Client: The target is a bacterial class I SAM-dependent methyltransferase, or possibly one domain of it: MNALPPGTILQLMYFSERLDRLKAGRFVEIGAGAGEITSILLSRGWSGSIYEFDARTAEKLRERFSREIASDRLVLNNSDYVQSETDDFDLVVSSMVMEHLSDGDEALFMQKSLANLERKGGMLIGIVPAGPRYWGVEDDIAGHFRRYTPEWINSITHSNGGSLVHVKGLTFPVSNLLLPLSNYLVAKQEGVKVKLSKMEQTKESGRRNVKFKTTFPSLFSLILNRYTMYPLHILQKALGPASRSLVLYFEAKPGGR

My starting design is a 63-residue minibinder: GLEFDSVEDLIDFFLYWIDEDNPEEGFEEFLAYLIDNGASEEDIARAMLFYIAYTDYYYQFRR

Here is the predicted structure of the unmutated complex.
């Protein structure tokens, strides 16, 4: 099992707890990334579809979930979710996608997602970067349009025919404590690319002299996993206010203005 | 053993080895380099902290 970052572990733990309150049905997930949320959904008896724009990511997902695809539990679409035909889903899930959408595209995303849930009275689960005051160079590099507030989520949900039924700040305070170092490393990384020739020679020399490969990522999983992170998960639930958290989790339903 | 001129120098080497698209593999190679060349326990621990901080950003913001 590959180790996951602390903030990711905390998000997945919270998602899993909220998901366990729902009766399994048919889902659609937009932007599955490495497939961690996908894996949780499938393990809980859900079946459905993924929309993943990036072809390389889609290929890796096909490899990871080949059994589920072969058994028709999972359909992978390397295409535009917003332009897909409207269908009936119990759950729409999107993690770290909406912040990359212009205001217009964000509205279309919300409209499509709520339309996909209307007939079954399903739920949209969203996970997004939070706290405009935490805007940093990493948001600029990633091409983010915004960091979210509960007020913005409520506004775009209600303006597009839905209602916000739950919102919670996640990853507090762990990701907050890491943020200054994260920002520094990301900002510095652009400068390192300029120094490429010296460091390229060192890297290539080091690769030729390596005696054996380590299993360091596996070692990380001994200290970064759901068991060791459980106290911090309790803490984020108790103390993770929307105003101080770097991540917001929200649930929205169609209708109910 | 291997020594770095400063913490900033260690960070520069870390960031060069880390692959933006595959940071796990890049870090595995960097850690092997540090160990094989006798880097201090302190520098190895720093590299681990840099990886944790870097990947917390990577997974939160890169989809």
């Amino acid at each position: 099992m590959n180790a996951l970052p602390p903030g990711t572990i905390l998000q997945l733990m919270y998602f899993s707890e909220r998901l366990d309150r729902l009766k399994a049905g048919r889902f659609v997930e937009i932007g599955a990334g490495a497939g961690e949320i996908t894996s949780i959904l499938l393990s809980r008896g859900w079946s459905g579809s993924i929309y993943e724009f990036d072809a390389r990511t889609a290929e890796k997902l096909r490899e990871r979930f080949s059994r589920e695809i072969a058994s028709d539990r999972l359909v992978l679409n390397n295409s535009d979710y917003v332009q897909s035909e409207t269908d009936d889903f119990d759950l729409v899930v999107s993690s770290m996608v909406m912040e990359h959408l212009s205001d217009g595209d964000e509205a279309l995303f919300m409209q499509k997602s709520l339309a996909n849930l209307e007939r079954k009275g399903g739920m949209l689960i969203g996970i997004v970067p939070a706290g405009p005051r935490y805007w940093g160079v990493e948001d600029d590099i990633a091409g983010h349009f915004r960091r979210y507030t509960p007020e913005w989520i409520n506004s775009i949900t209600h303006s597009n025919g839905g209602s916000l039924v739950h919102v919670k700040g996640l990853t507090f305070p762990v990701s907050n404590l890491l943020l200054p170092l994260s920002n520094y490393l990301v900002a510095k990384q652009e400068g390192v690319k300029v120094k490429l020739s010296k460091m390229e020679q060192t890297k290539e020399s080091g690769r030729r002299n390596v005696k054996f490969k380590t299993t360091f990522p596996s070692l990380f999983s001994l200290i970064l996993n759901r068991y060791t992170m459980y106290p911090l998960h309790i803490l984020q639930k108790a103390l993770g206010p929307a105003s101080r958290s770097l991540v917001l989790y929200f649930e929205a339903k169609p209708g109910g203005r | 053993g291997l020594e770095f001129d400063s913490v900033e120098d260690l960070i520069d080497f870390f960031l060069y080895w880390i692959d933006e698209d595959n940071p796990e593999e890049g870090f595995e190679e960097f850690l092997a380099y540090l160990i094989d060349n006798g880097a201090s326990e302190e520098d190895i621990a720093r590299a681990m902290l840099f990886y944790i901080a870097y990947t917390d950003y990577y997974y939160q913001f890169r989809r």

Where does it sit?

Consultant: Against a largely helical site. Binder helix 3 lies along target residues Leu178 to Gln189 and reaches the target's N-terminal segment. Helix 1 meets the target from Tyr184 to Arg207, and helix 2 touches its Phe216 and Phe220. Every structure and binding outcome here is computed; none is measured.

Client: If the first round makes p.Gln60Thr, in the binder's C-terminal loop, would you expect a stronger or weaker binder?

Consultant: Neither; it is comparable. Gln60 hydrogen-bonds to target Ser175, whereas threonine only grazes the surface. That bond appears dispensable. The starting design remains the parent sequence, the best so far, on which each mutation is made.

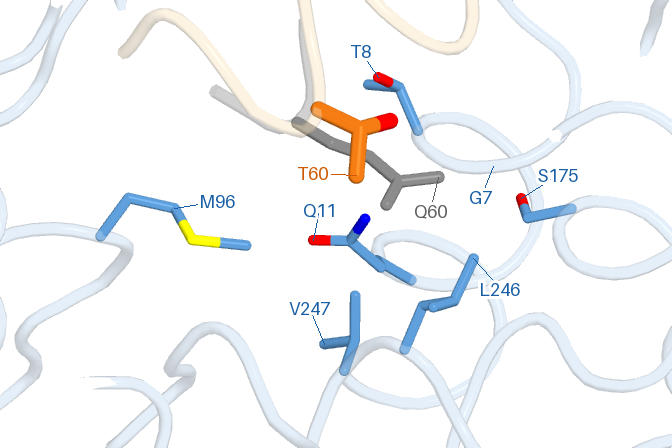
The p.Gln60Thr site, with the old side chain in gray, the new in orange, and target residues including Thr8, Gln11 and Ser175 in blue. Dashes in these pictures mark polar contacts in a single prediction; the discussion ignores those that don't recur across predictions.

Client: Does p.Tyr58Arg, in helix 3, bring about stronger predicted binding than the parent sequence?

Consultant: Yes, stronger binding is predicted. Tyrosine has no steady partner, while arginine forms a salt bridge with target Glu138, hydrogen-bonds to Gln189 and rests against Val186. Its long, positively charged side chain probably turns an idle position into an anchor. Arg58 is carried forward.

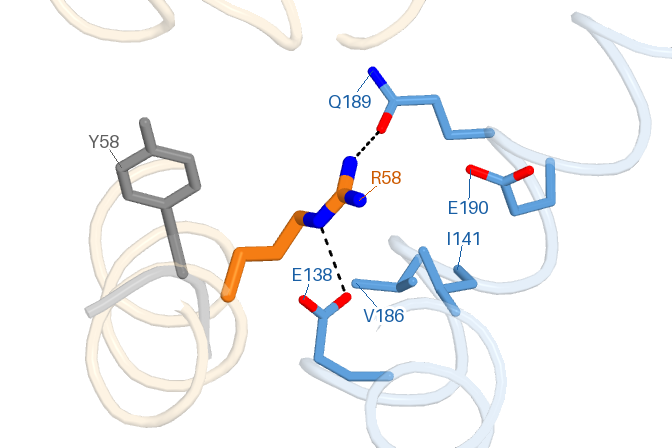
The p.Tyr58Arg mutation with target Glu138, Val186 and Gln189.

Client: Is the p.Phe61Tyr variant predicted to bind more strongly?

Consultant: No, it appears comparable. Either ring at this loop position touches target Met96, Pro129 and Val247. Tyrosine gives up target Leu246 and a backbone hydrogen bond to His144, with no evident net cost. Phe61 stays.

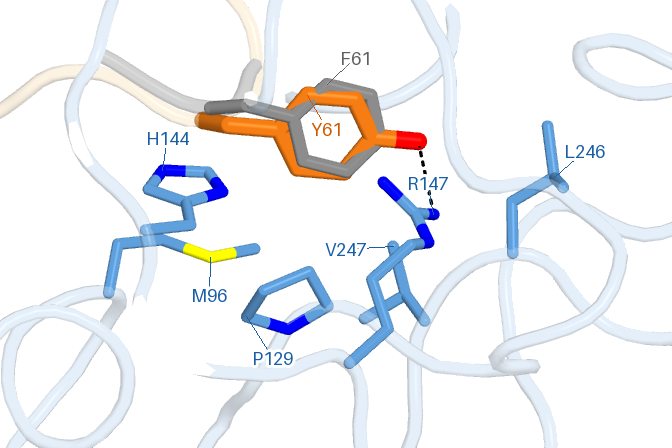
The p.Phe61Tyr mutation with target Met96, Pro129, His144 and Val247.

Client: Does p.Gln60Asn represent an improvement in predicted binding?

Consultant: No; it is neither better nor worse. The shorter amide keeps the hydrogen bond to target Gln11 and exchanges Ser175 for Thr8. This looks like an even trade of polar partners, and the parent sequence stands.

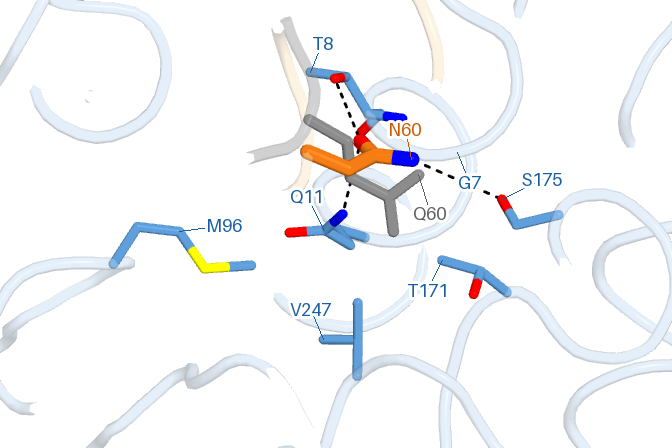
The p.Gln60Asn mutation with target Thr8, Gln11 and Ser175.

Client: Would you label p.Arg63Val a predicted gain, loss or neutral change?

Consultant: Neutral. The binder's terminal arginine leans on target Met96, while valine only brushes Gly33. The chain end seems to contribute little, and the mutation is not kept.

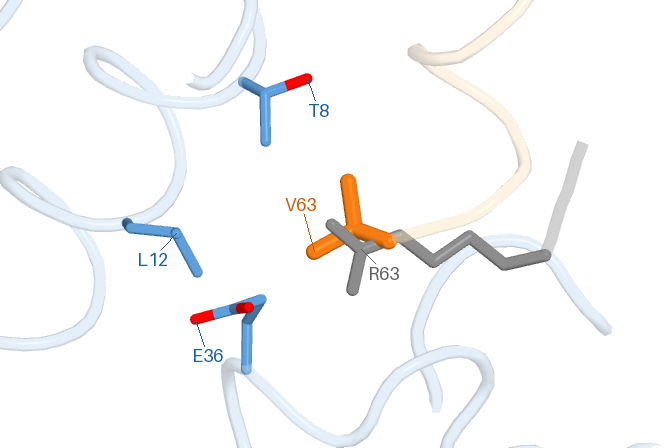
The p.Arg63Val mutation, with the old binder overlaid on the new pose, and target Thr8, Leu12 and Glu36.

Client: If p.Asp12Ile and p.Trp17Asp are made together in helix 1, is the expected binding stronger or weaker?

Consultant: Far weaker. Ile12 touches target Leu185, Lys188 and Val192 but cannot replace aspartate's salt bridge to Lys188, and binder Glu8 loses its bridge to that lysine too. Trp17 lies against target Arg207, whereas Asp17 finds no lasting partner. Either mutation could be responsible, and both are dropped.

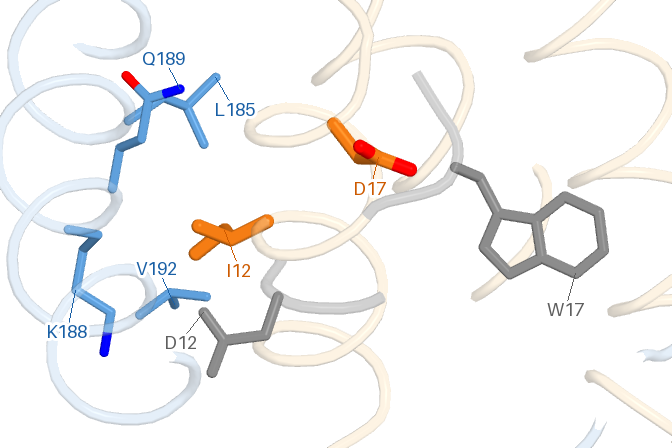
The p.Asp12Ile and p.Trp17Asp mutations, with the old binder overlaid on the new pose, and target Leu185, Lys188 and Val192.

Client: Does p.Leu15Met, also in helix 1, strengthen modelled binding?

Consultant: No, it weakens it. Leucine sits against target Lys188 and Gln189; methionine keeps Gln189 and trades Lys188 for Leu185 and Val192. The contacts don't explain the decline, though a more flexible side chain may cost more to hold still. Leu15 stays.

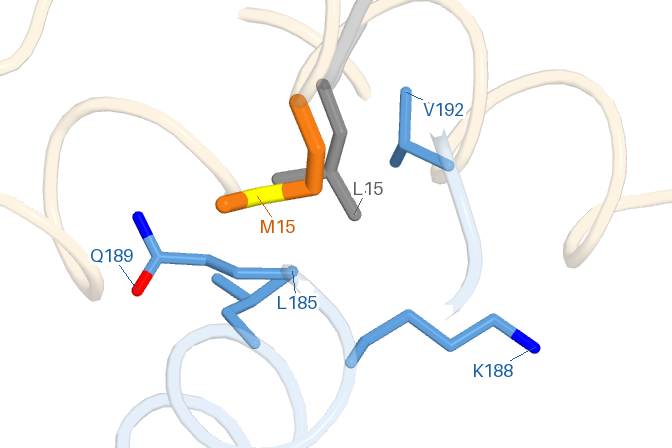
The p.Leu15Met mutation with target Leu185, Lys188, Gln189 and Val192.

Client: Is a variant with p.Glu24Asp and p.Glu25Pro, early in helix 2, predicted to bind more strongly?

Consultant: No, it appears comparable. Glu24 contacts target Asn2 and Pro217, while the shorter aspartate hardly reaches the target's N-terminus. Proline removes Glu25's salt bridge to target Lys211, which suggests that not every charge pair matters. Neither is adopted.

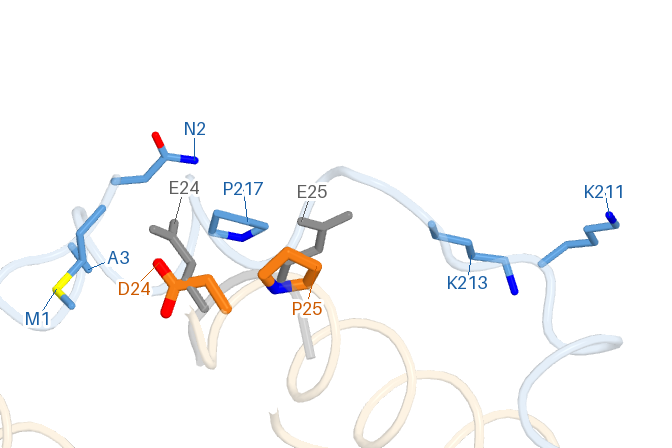
The p.Glu24Asp and p.Glu25Pro mutations with target Asn2, Lys211 and Pro217.

Client: Does p.Phe27Val with p.Gln60Ser represent an improvement?

Consultant: Yes, a predicted improvement. In helix 2, valine keeps phenylalanine's contact with target Phe220. Ser60 gives up target Ser175, hydrogen-bonds to Thr8 and holds Gln11 through its own backbone. Binder Glu24 also gains hydrogen bonds to the backbone of target Asn2 and Ala3. A better fit to the target's N-terminal segment may help, but neither mutation can take the credit alone. Both join the parent sequence.

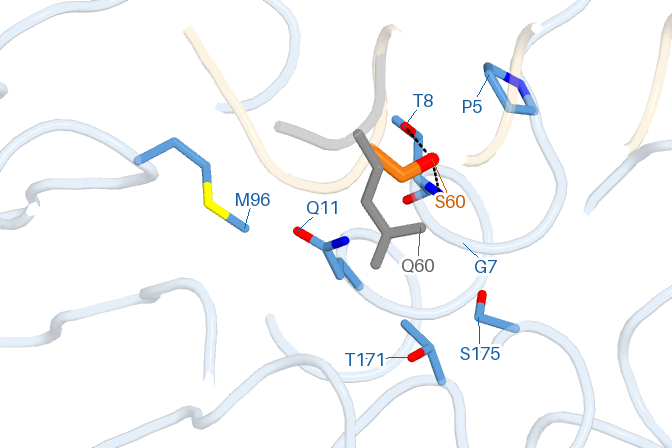
The p.Gln60Ser mutation with target Gly7, Thr8, Gln11 and Ser175.

Client: Is p.Tyr57Leu, in helix 3, a gain, a loss or neutral?

Consultant: A predicted gain. Leucine retains the packing against target Glu138, Ser182, Asn183 and Val186. It sheds tyrosine's contact with target Leu179 and its hydrogen bonds to Asn183 and the backbone of Val137 and Glu138. Lost contacts don't explain a gain; perhaps a smaller, helix-favoring residue fits with less strain. Leu57 is kept.

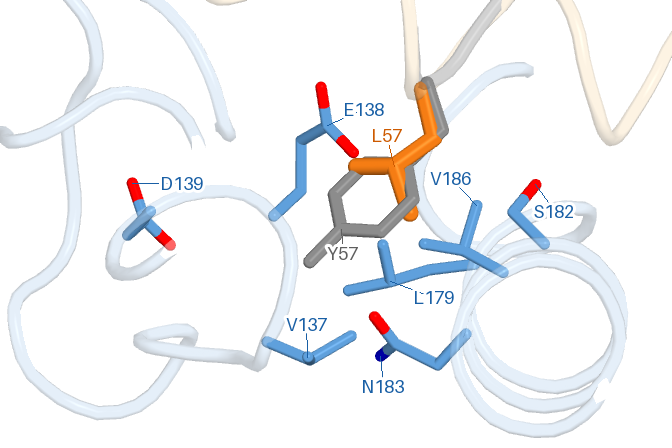
The p.Tyr57Leu mutation with target Glu138, Ser182, Asn183 and Val186.

Client: If the next round makes p.Tyr59Phe, would you predict a stronger or weaker binder?

Consultant: Neither. At the end of helix 3, both rings rest on target Met1, so the hydroxyl seems unimportant. The parent sequence keeps Tyr59.

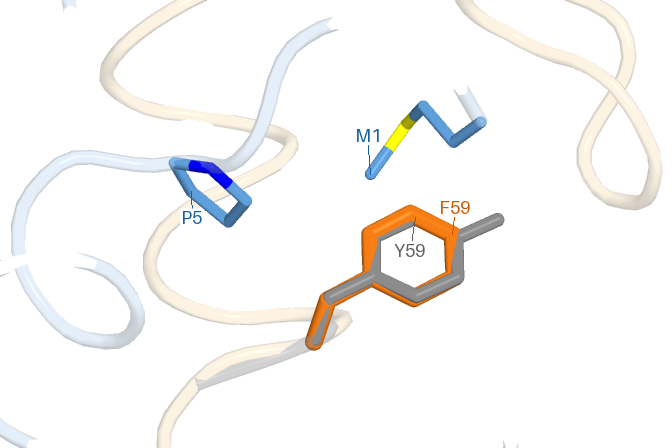
The p.Tyr59Phe mutation with target Met1 and Pro5.

Client: Do p.Ala53Met and p.Leu57Trp together bring about stronger binding?

Consultant: No, predicted binding weakens greatly. In the parent sequence, Ala53 nestles against target Leu178, Leu181 and Ser182, and Leu57 meets the same target helix one turn along. The variant cannot be placed reliably, so its contacts are unknown. Enlarging both residues plausibly overcrowds this face, though their effects cannot be separated. Both mutations are discarded.

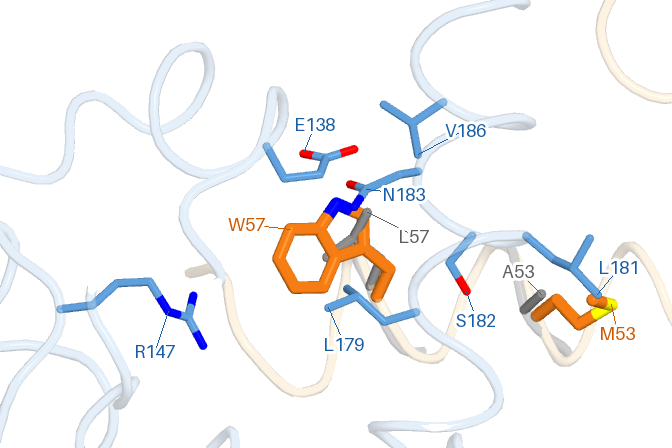
The p.Ala53Met and p.Leu57Trp mutations with target Glu138, Leu181, Ser182 and Val186.

Client: Is p.Ala53Gly predicted to bind more strongly?

Consultant: No, it appears to bind far more weakly. Glycine keeps the backbone hydrogen bond to target Ser182 but loses alanine's packing against Leu178, Leu181 and Ser182. Removing the methyl group probably leaves a gap and may loosen helix 3. Ala53 stays.

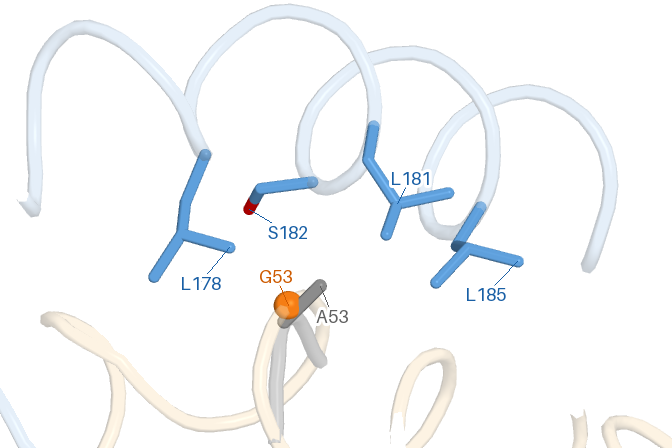
The p.Ala53Gly mutation with target Leu178, Leu181 and Ser182.

Client: Does p.Leu15Met with p.Arg58Leu improve on the parent sequence?

Consultant: No, it is a large predicted regression. Met15 adds target Leu185 and Val192 to leucine's contacts, but Leu58 scarcely reaches target Glu138, losing the salt bridge and the hydrogen bond to Gln189. That fits an important role for arginine, although p.Leu15Met is unfavorable alone and may share the blame. Neither is kept.

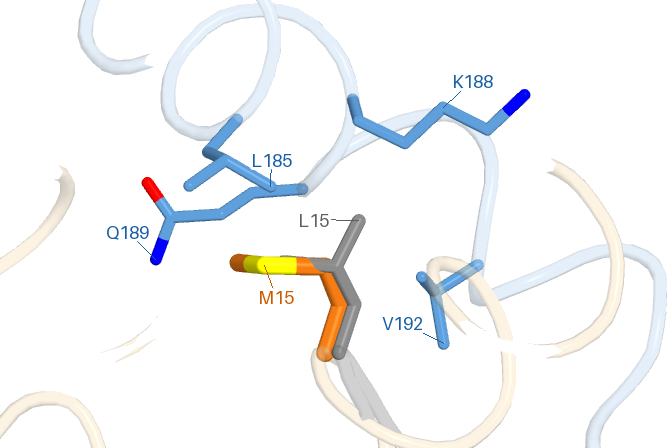
The p.Leu15Met mutation of this pair, with target Leu185, Lys188, Gln189 and Val192.

Client: How would you label p.Asp56Gln with p.Phe61Trp: gain, loss or neutral?

Consultant: A large predicted loss. From helix 3, Asp56 links two target segments by hydrogen-bonding to the Gly7 backbone and to Ser175. Glutamine bonds to the target's Ser175 backbone and Ser182 instead. Trp61 leaves phenylalanine's partners, including target Leu246 and Val247, for a patch around Pro129 and His144, and binder Glu24 loses its bonds to the target's N-terminus. Releasing that segment may be the cost, but neither mutation is isolated. The parent sequence stands.

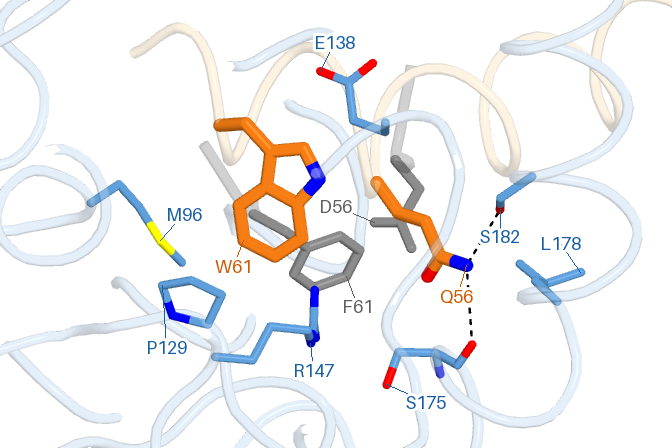
The p.Asp56Gln and p.Phe61Trp mutations with target Met96, Pro129, Ser175 and Ser182.

Client: Which design comes out best overall?

Consultant: The one carrying p.Phe27Val, p.Tyr57Leu, p.Tyr58Arg and p.Gln60Ser. It has a confidently modelled interface and is predicted to bind far better than the start: GLEFDSVEDLIDFFLYWIDEDNPEEGVEEFLAYLIDNGASEEDIARAMLFYIAYTDLRYSFRR

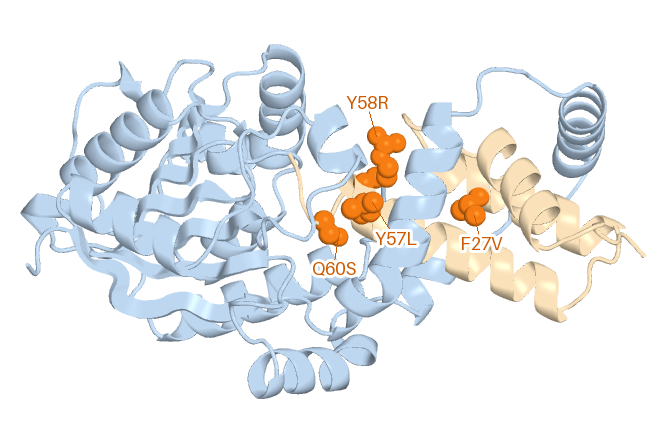
The whole final complex, with the target pale blue, the binder pale orange and side chains that differ from the start as orange spheres.

Client: So what does this target want from a binder?

Consultant: The predictions favor a closely fitted helix 3: alanine at 53 against target Leu178 and Leu181, leucine over tyrosine at 57, and arginine at 58 to pair with target Glu138. In helix 1, they prefer leucine to methionine at 15. Paired mutations give less certain support for Asp12 beside target Lys188, Trp17, Asp56 bridging target Gly7 and Ser175, and Phe61 on its largely hydrophobic patch. Val27 against target Phe220 and a small, polar Ser60 near target Thr8 are favored as a pair.

Binder positions 24, 25, 59 and 63 appear to tolerate the mutations tried. The predictions argue against glycine at 53, added bulk at 53 and 57 together, and variants that replace the charged partners of target Glu138 or Lys188 with hydrophobic residues.